The target is the transcription-repair coupling factor from Chitinophagaceae.

Target sequence: MELKNSFVHHVYFWLKNPESKEDLQKLVEGLQVLSVVKEIKAFHIGKPAPTNREVIDSSYAVSWLNVFETEEDERIYQSHPLHLKFIADYSMLWQKVIVYDSLQF

Starting minibinder sequence: SSPLLRYARRLFRRYSRDDEDIREDAENAMDYLERLYRRNGGDENSEAVRRPVPLLLDAFYYYYQYWRRQRRRRHQQ

Predicted structure:
């Protein structure tokens, strides 16, 4: 099944304390709260899969995948008060994020 | 009939009374809590149900207050 009319917003988080199960749990819980934003049409909160080919980067702690219908919906999400609250409460947990934004061909 | 979920619903209704966007997001929050409750055998005392409730309510209180503050600033200018 193909996603239609989609903007994909995919975030990878690296924790300041990668060995902290507590910090990992906190970040995942924050993302679960954030996932209720109505503009998010679909989401996935994931961990590195147990795969080990050379092209696989499994060094991140959490993968946060979002599907929006439009670029405008993603802009609404970025300025959404629940998103602002998430950043305020959880941004001290990560040392790095990488974002891949993509449009459907 | 979960007292914890009824309490959460009352607060979400209060926070969303005058704002359709908050109401739609609050409906998603309640749907998530109800799914957790069912997934955990209808046990509101399980950690999987009890931990998300205060997190969601705190986030929605912030959300509610954020727009109240923004509306006040515009009307006072």
């Amino acid at each position: 099944m193909e996603l239609k009319n989609s903007f994909v917003h995919h975030v990878y988080f690296w924790l300041k304390n990668p060995e902290s199960k507590e910090d990992l749990q906190k970040l995942v819980e924050g993302l679960q709260v954030l996932s209720v934003v109505k503009e998010i049409k679909a989401f996935h909160i994931g961990k590195p899969a147990p795969t080990n080919r050379e092209v696989i980067d499994s060094s991140y702690a959490v993968s946060w995948l979002n599907v929006f219908e439009t670029e405008e919906d993603e802009r609404i999400y970025q300025s959404h008060p629940l998103h602002l609250k998430f950043i305020a409460d959880y941004s001290m947990l990560w040392q790095k994020v990488i974002v891949y934004d993509s449009l459907q061909f | 009939s979960s007292p914890l979920l009824r309490y959460a619903r009352r607060l979400f209704r209060r926070y969303s009374r005058d704002d359709e966007d908050i109401r739609e997001d609050a409906e998603n929050a309640m749907d998530y809590l109800e799914r957790l409750y069912r997934r955990n055998g209808g046990d509101e005392n399980s950690e999987a149900v009890r931990r998300p409730v205060p997190l969601l309510l705190d986030a929605f209180y912030y959300y509610y207050q954020y727009w109240r503050r923004q509306r006040r600033r515009r009307h006072q200018q």

Every structure and every verdict on binding here is a computed prediction, not a measurement.

How does a variant with R51->Q and A59->S compare with the starting binder, the first parent sequence? Both sites lie in binder helix 3, where R51 forms a salt bridge with target E29 and A59 grazes target V33, L82 and K85.

Result: It ranks lower, and neither edit is kept. Q51 hydrogen-bonds to E29 and rests against it, while S59 remains as peripheral as the alanine. Losing the charge pair may be the cost, though the serine could also contribute.

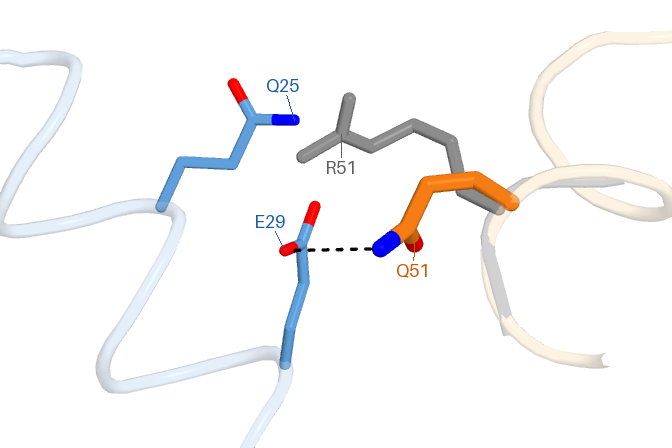
R51->Q beside target Q25 and E29, with the old side chain gray, the new one orange and target residues blue. The close-ups each come from a single predicted structure, whose polar contacts are dashed; the text follows the consensus of the predictions, so the two can differ.

What happens with A29->V and R51->K? Binder A29, in helix 2, lies against target V36, and binder R51 pairs with target E29.

Result: Predicted affinity falls sharply, so the parent sequence stays. V29 still meets V36 and K51 retains the salt bridge, but binder W67 loses contact with target P81. The branched valine may fit poorly where alanine sits, although this variant cannot separate the two edits.

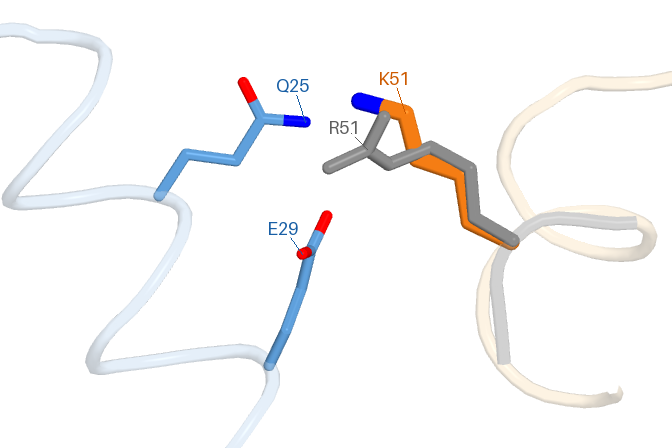
R51->K with target Q25 and E29.

In binder helix 2, D25 hydrogen-bonds to target H80 and the backbone of target K38, close to the like charge of target E39. What does D25->Q do?

Result: The variant underperforms in silico and is dropped. Q25 keeps both hydrogen bonds, adds one to the backbone of target V36, and touches target V37, K38 and L82. Packing shifts elsewhere: binder Y32 and L56 gain V36, binder N28 and F60 lose it, and F60 also leaves L82. This rearrangement, or the loss of a charged hydrogen-bond acceptor, may outweigh any relief from repulsion.

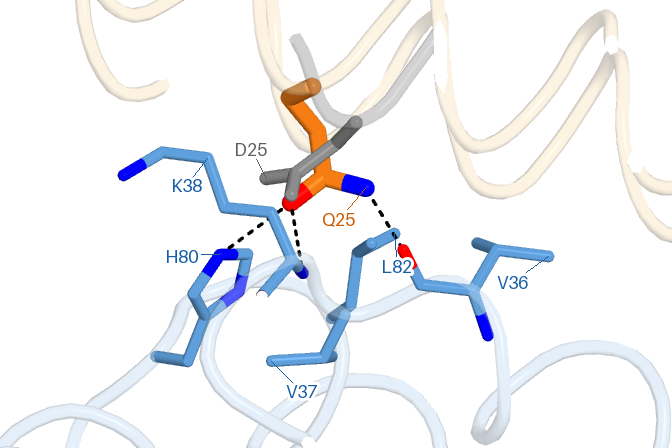
D25->Q among target V36, V37, K38, H80 and L82.

Binder Y62, in helix 3, rests on target P81 and K85. How does Y62->W fare?

Result: The two rank about level, and tyrosine stays. W62 holds both contacts and reaches target L84, suggesting that a larger aromatic ring fits but adds little.

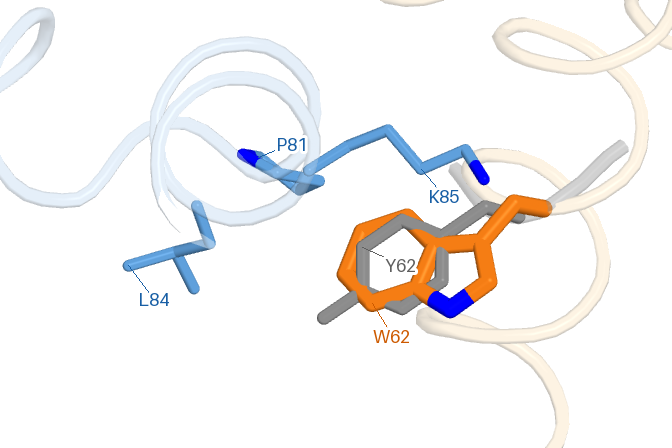
Y62->W beside target P81, L84 and K85.

Binder P52, in helix 3, has no consistent contact with the target. What follows from P52->M?

Result: This variant is expected to be a stronger binder and becomes the parent sequence. M52 lies against target E29. The added packing may help, as may removing a proline, which cannot donate a helical backbone hydrogen bond.

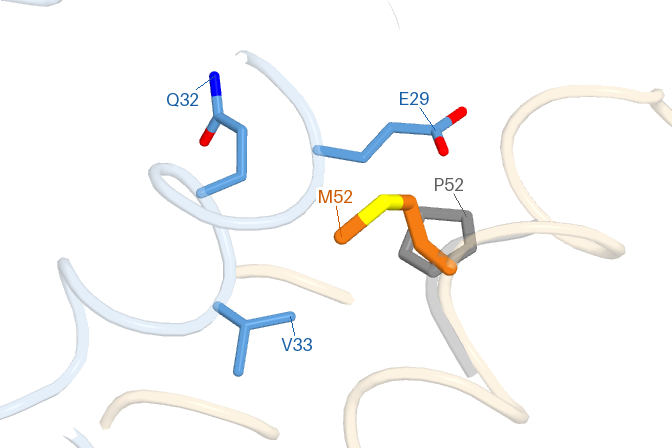
P52->M with target E29, Q32 and V33.

Where do E24->I and L56->A leave the binder? Its E24, in helix 2, lies along target K38 and forms a salt bridge with it, while its L56, in helix 3, contacts target V33.

Result: Predicted affinity hardly moves, and neither edit is adopted. I24 touches K38 without the charge pair, and A56 only brushes V33. Neither original interaction seems essential, unless opposing effects cancel.

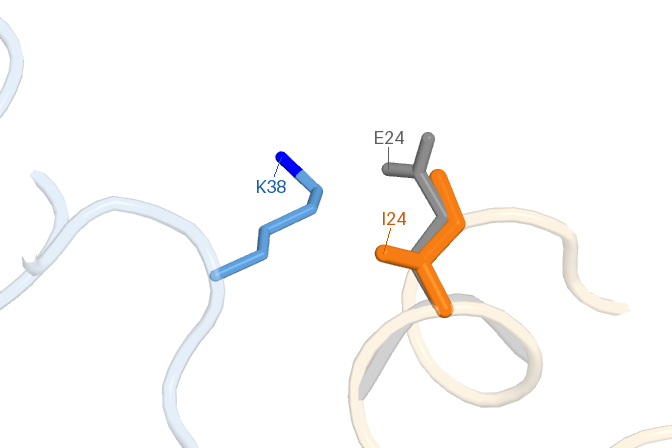
E24->I next to target K38.

Binder D58, in helix 3, forms a salt bridge with target K85 while sitting near the negative charge of target D89. What is the effect of D58->V?

Result: The variant ranks far lower and is discarded. It cannot be placed reliably on the target, so its new contacts are unknown. The attraction to K85 plausibly matters more than the repulsion from D89, and valine is also a poor helix former.

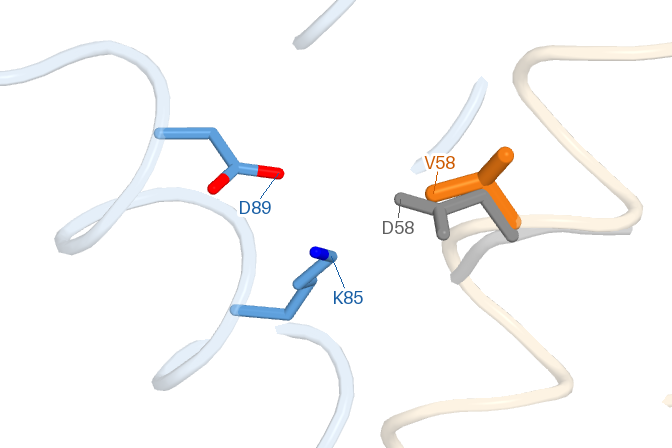
D58->V, laid onto the parent sequence's pose, with target K85 and D89.

How does Y63->R compare? Binder Y63, in helix 3, hydrogen-bonds to target H80 and nestles against target H80, P81 and L82.

Result: It comes out about even in the prediction, and Y63 remains. R63 contacts H80 and L82 but gives up P81 and the hydrogen bond, while binder A59 settles against target K85. Arginine's long side chain apparently replaces enough of the ring's packing.

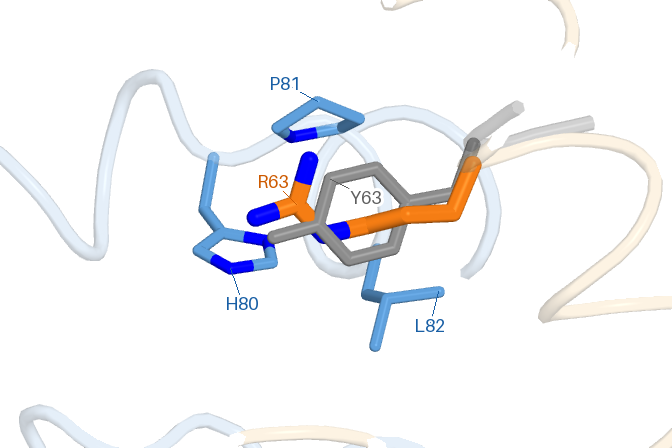
Y63->R beside target H80, P81 and L82.

What do Y62->F and R71->Q do together in binder helix 3? Y62 sits against target P81 and K85, and R71 has no lasting partner on the target.

Result: Predicted affinity rises, and both edits join M52 in the parent sequence. F62 keeps the same partners, Q71 still has none, and binder E24 loses its salt bridge to target K38. The contacts do not explain the gain, and neither edit can be credited alone.

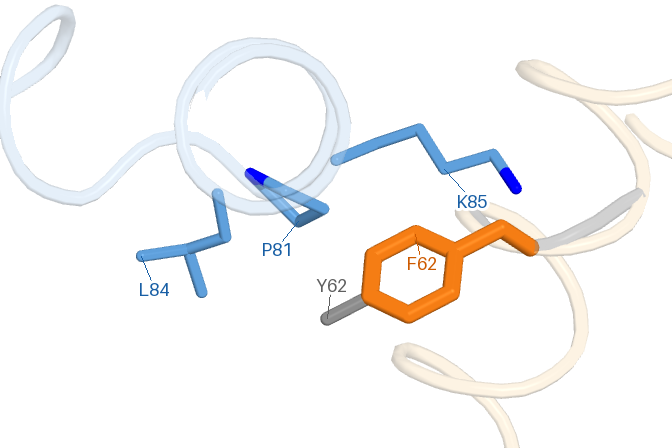
Y62->F with target P81, L84 and K85.

In binder helix 2, D21 forms a salt bridge with target K38, and E24 leans on that same lysine. How do D21->W and E24->W fare?

Result: The pair comes out behind in the prediction and is set aside. W24 lies against K38, W21 scarcely reaches it, and binder D25 stops packing against it. Large rings are probably a poor substitute for negative charge around this lysine.

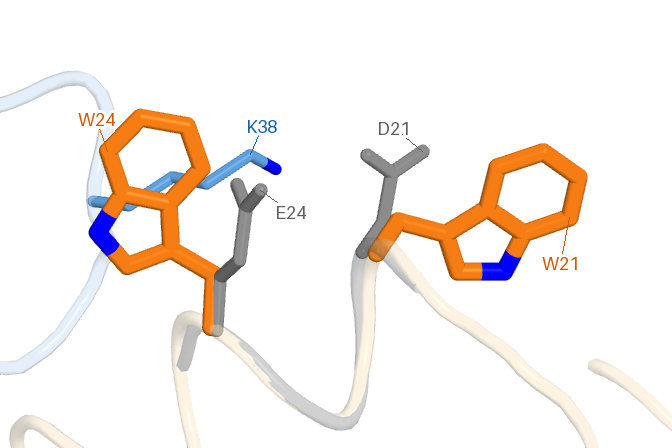
D21->W and E24->W around target K38.

What does Y63->G do to a binder whose Y63 covers target H80, P81 and L82 and hydrogen-bonds to the histidine?

Result: A much weaker binder is expected, so tyrosine is retained. G63 only skims target P81 and K85. Binder Y64 picks up H80 and P81, but binder D58 loses its salt bridge to K85 and binder F62 leaves P81. Since arginine is tolerated here, the likely problem is lost bulk, perhaps compounded by glycine loosening the helix.

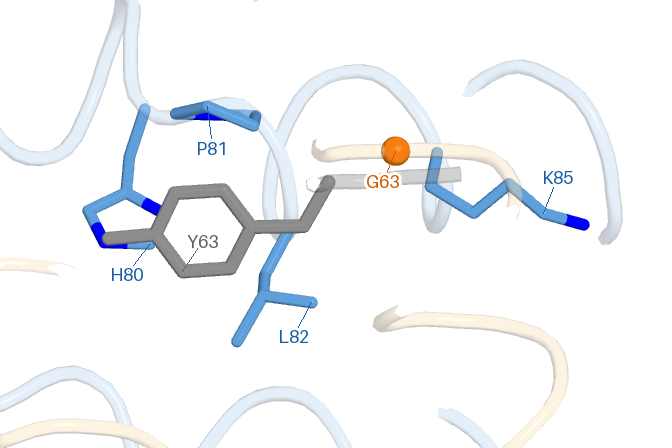
Y63->G among target H80, P81, L82 and K85.

Binder A59 sits at the fringe of target V33, L82 and K85, and binder F62 contacts target P81 and K85. What comes of A59->T with F62->I?

Result: This variant ranks lower, leaving the parent sequence unchanged. T59 presses against V33 and K85, while I62 keeps K85 but loses P81. Binder E24 regains its salt bridge to target K38, but binder D58 loses its own to K85. That loss or the missing ring could be responsible, and the edits' separate effects are unknown.

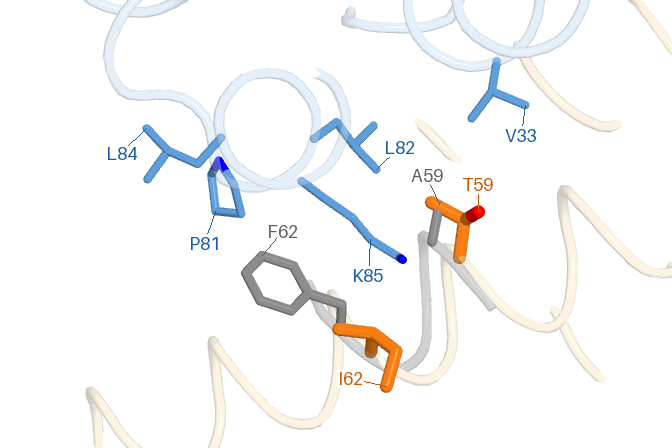
A59->T and F62->I with target V33, P81, L82, L84 and K85.

How does the binder respond to M52->L and F60->Y? In its helix 3, M52 touches target E29, and F60 lies against target V36 and L82.

Result: It underperforms in silico by a wide margin, and both edits are dropped. L52 contacts E29 and target Q32, and Y60 keeps both partners, so the contacts offer no clear explanation. A hydroxyl may be costly beside nonpolar V36 and L82, but the leucine cannot be ruled out.

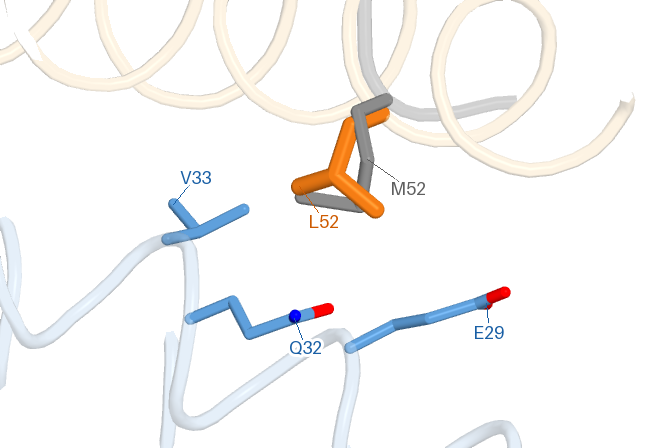
M52->L beside target E29, Q32 and V33.

What happens when F60->V replaces the binder ring that rests on target V36 and L82?

Result: Predicted affinity is about the same, and F60 stays. V60 has no stable target contact. Elsewhere, binder D25 gains packing with target V36 and V37 and binder E24 pairs with target K38, while binder Y63 loses its hydrogen bond to target H80. The ring appears dispensable, perhaps because helix 2 compensates.

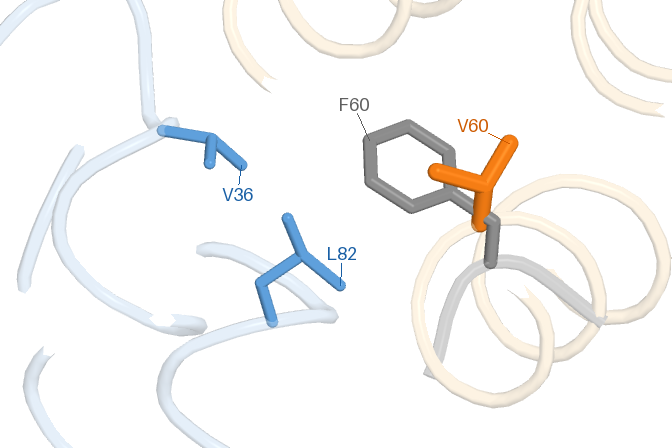
F60->V with target V36 and L82.

Binder R51 forms a salt bridge with target E29. What does R51->K do on its own?

Result: The variant roughly ties with the parent sequence in silico and is not adopted. K51 preserves the salt bridge and lies along E29, so either positive residue seems to serve. This points to A29->V as the cause of the earlier steep fall, although the parent sequence has since changed.

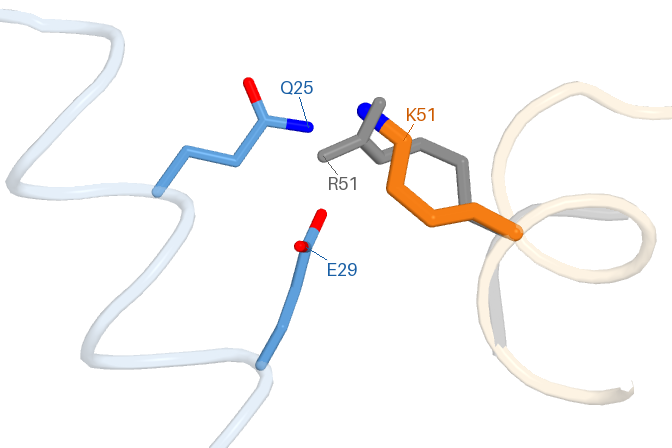
R51->K near target Q25 and E29.

How does D25->E fare? Binder D25 touches target K38, hydrogen-bonds to its backbone and to target H80, and sits near target E39.

Result: The ranking is essentially unchanged, and D25 is kept. E25 retains these interactions and adds packing with target V36 and V37, while binder A29 loses V36. Glutamate is tolerated where the similarly sized glutamine is not, which suggests that the negative charge is useful.

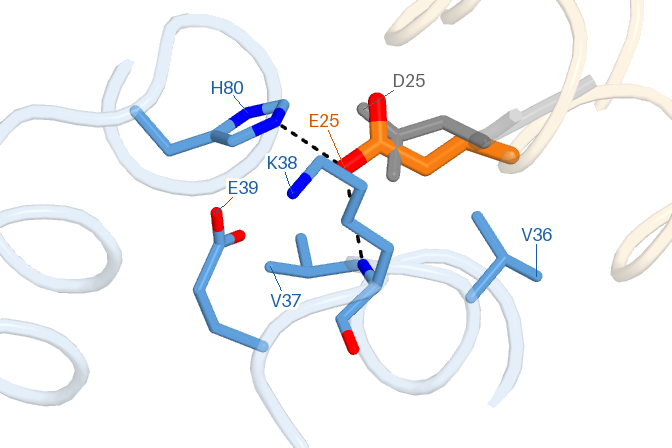
D25->E among target V36, V37, K38, E39 and H80.

The best design overall carries P52->M, Y62->F and R71->Q. It ranks far higher than the starting binder, and its interface is modeled with confidence.

Final sequence: SSPLLRYARRLFRRYSRDDEDIREDAENAMDYLERLYRRNGGDENSEAVRRMVPLLLDAFYFYYQYWRRQQRRRHQQ

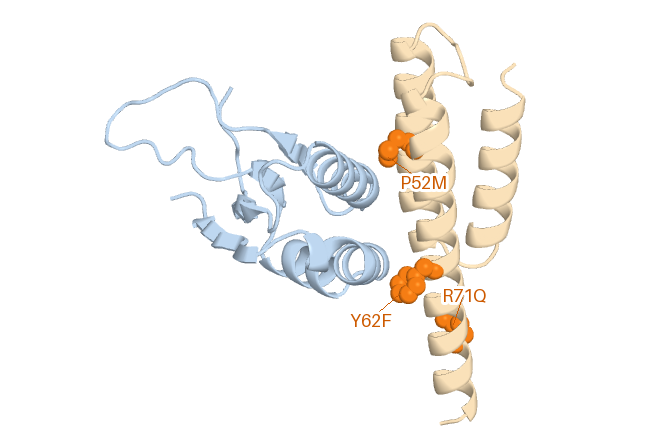
The whole final complex, with the target pale blue, the binder pale orange and the side chains changed from the start as orange spheres.

The predictions favor a binder that presents helices 2 and 3 to this target, combining charge pairs with nonpolar packing. On the binder, they favor aspartate at 58 facing target K85, an acidic residue at 25 for target H80 and the K38 backbone, and arginine or lysine at 51 facing target E29. Keeping an acid at binder position 21, near K38, also looks useful.

For packing, the predictions prefer methionine to proline at binder position 52, an aromatic ring at 62 over target P81 and K85, and a large side chain such as tyrosine or arginine at 63 against target H80 and L82. Phenylalanine at 62 comes out ahead, but is tested only alongside Q71. Binder positions 24, 56 and 60 tolerate some loss of contact.

The predictions argue against valine at binder position 58, glycine at 63 and glutamine at 25. With less certainty, because the edits come in pairs, they also disfavor valine at 29, serine or threonine at 59, tryptophans at 21 and 24, and leucine at 52 combined with tyrosine at 60.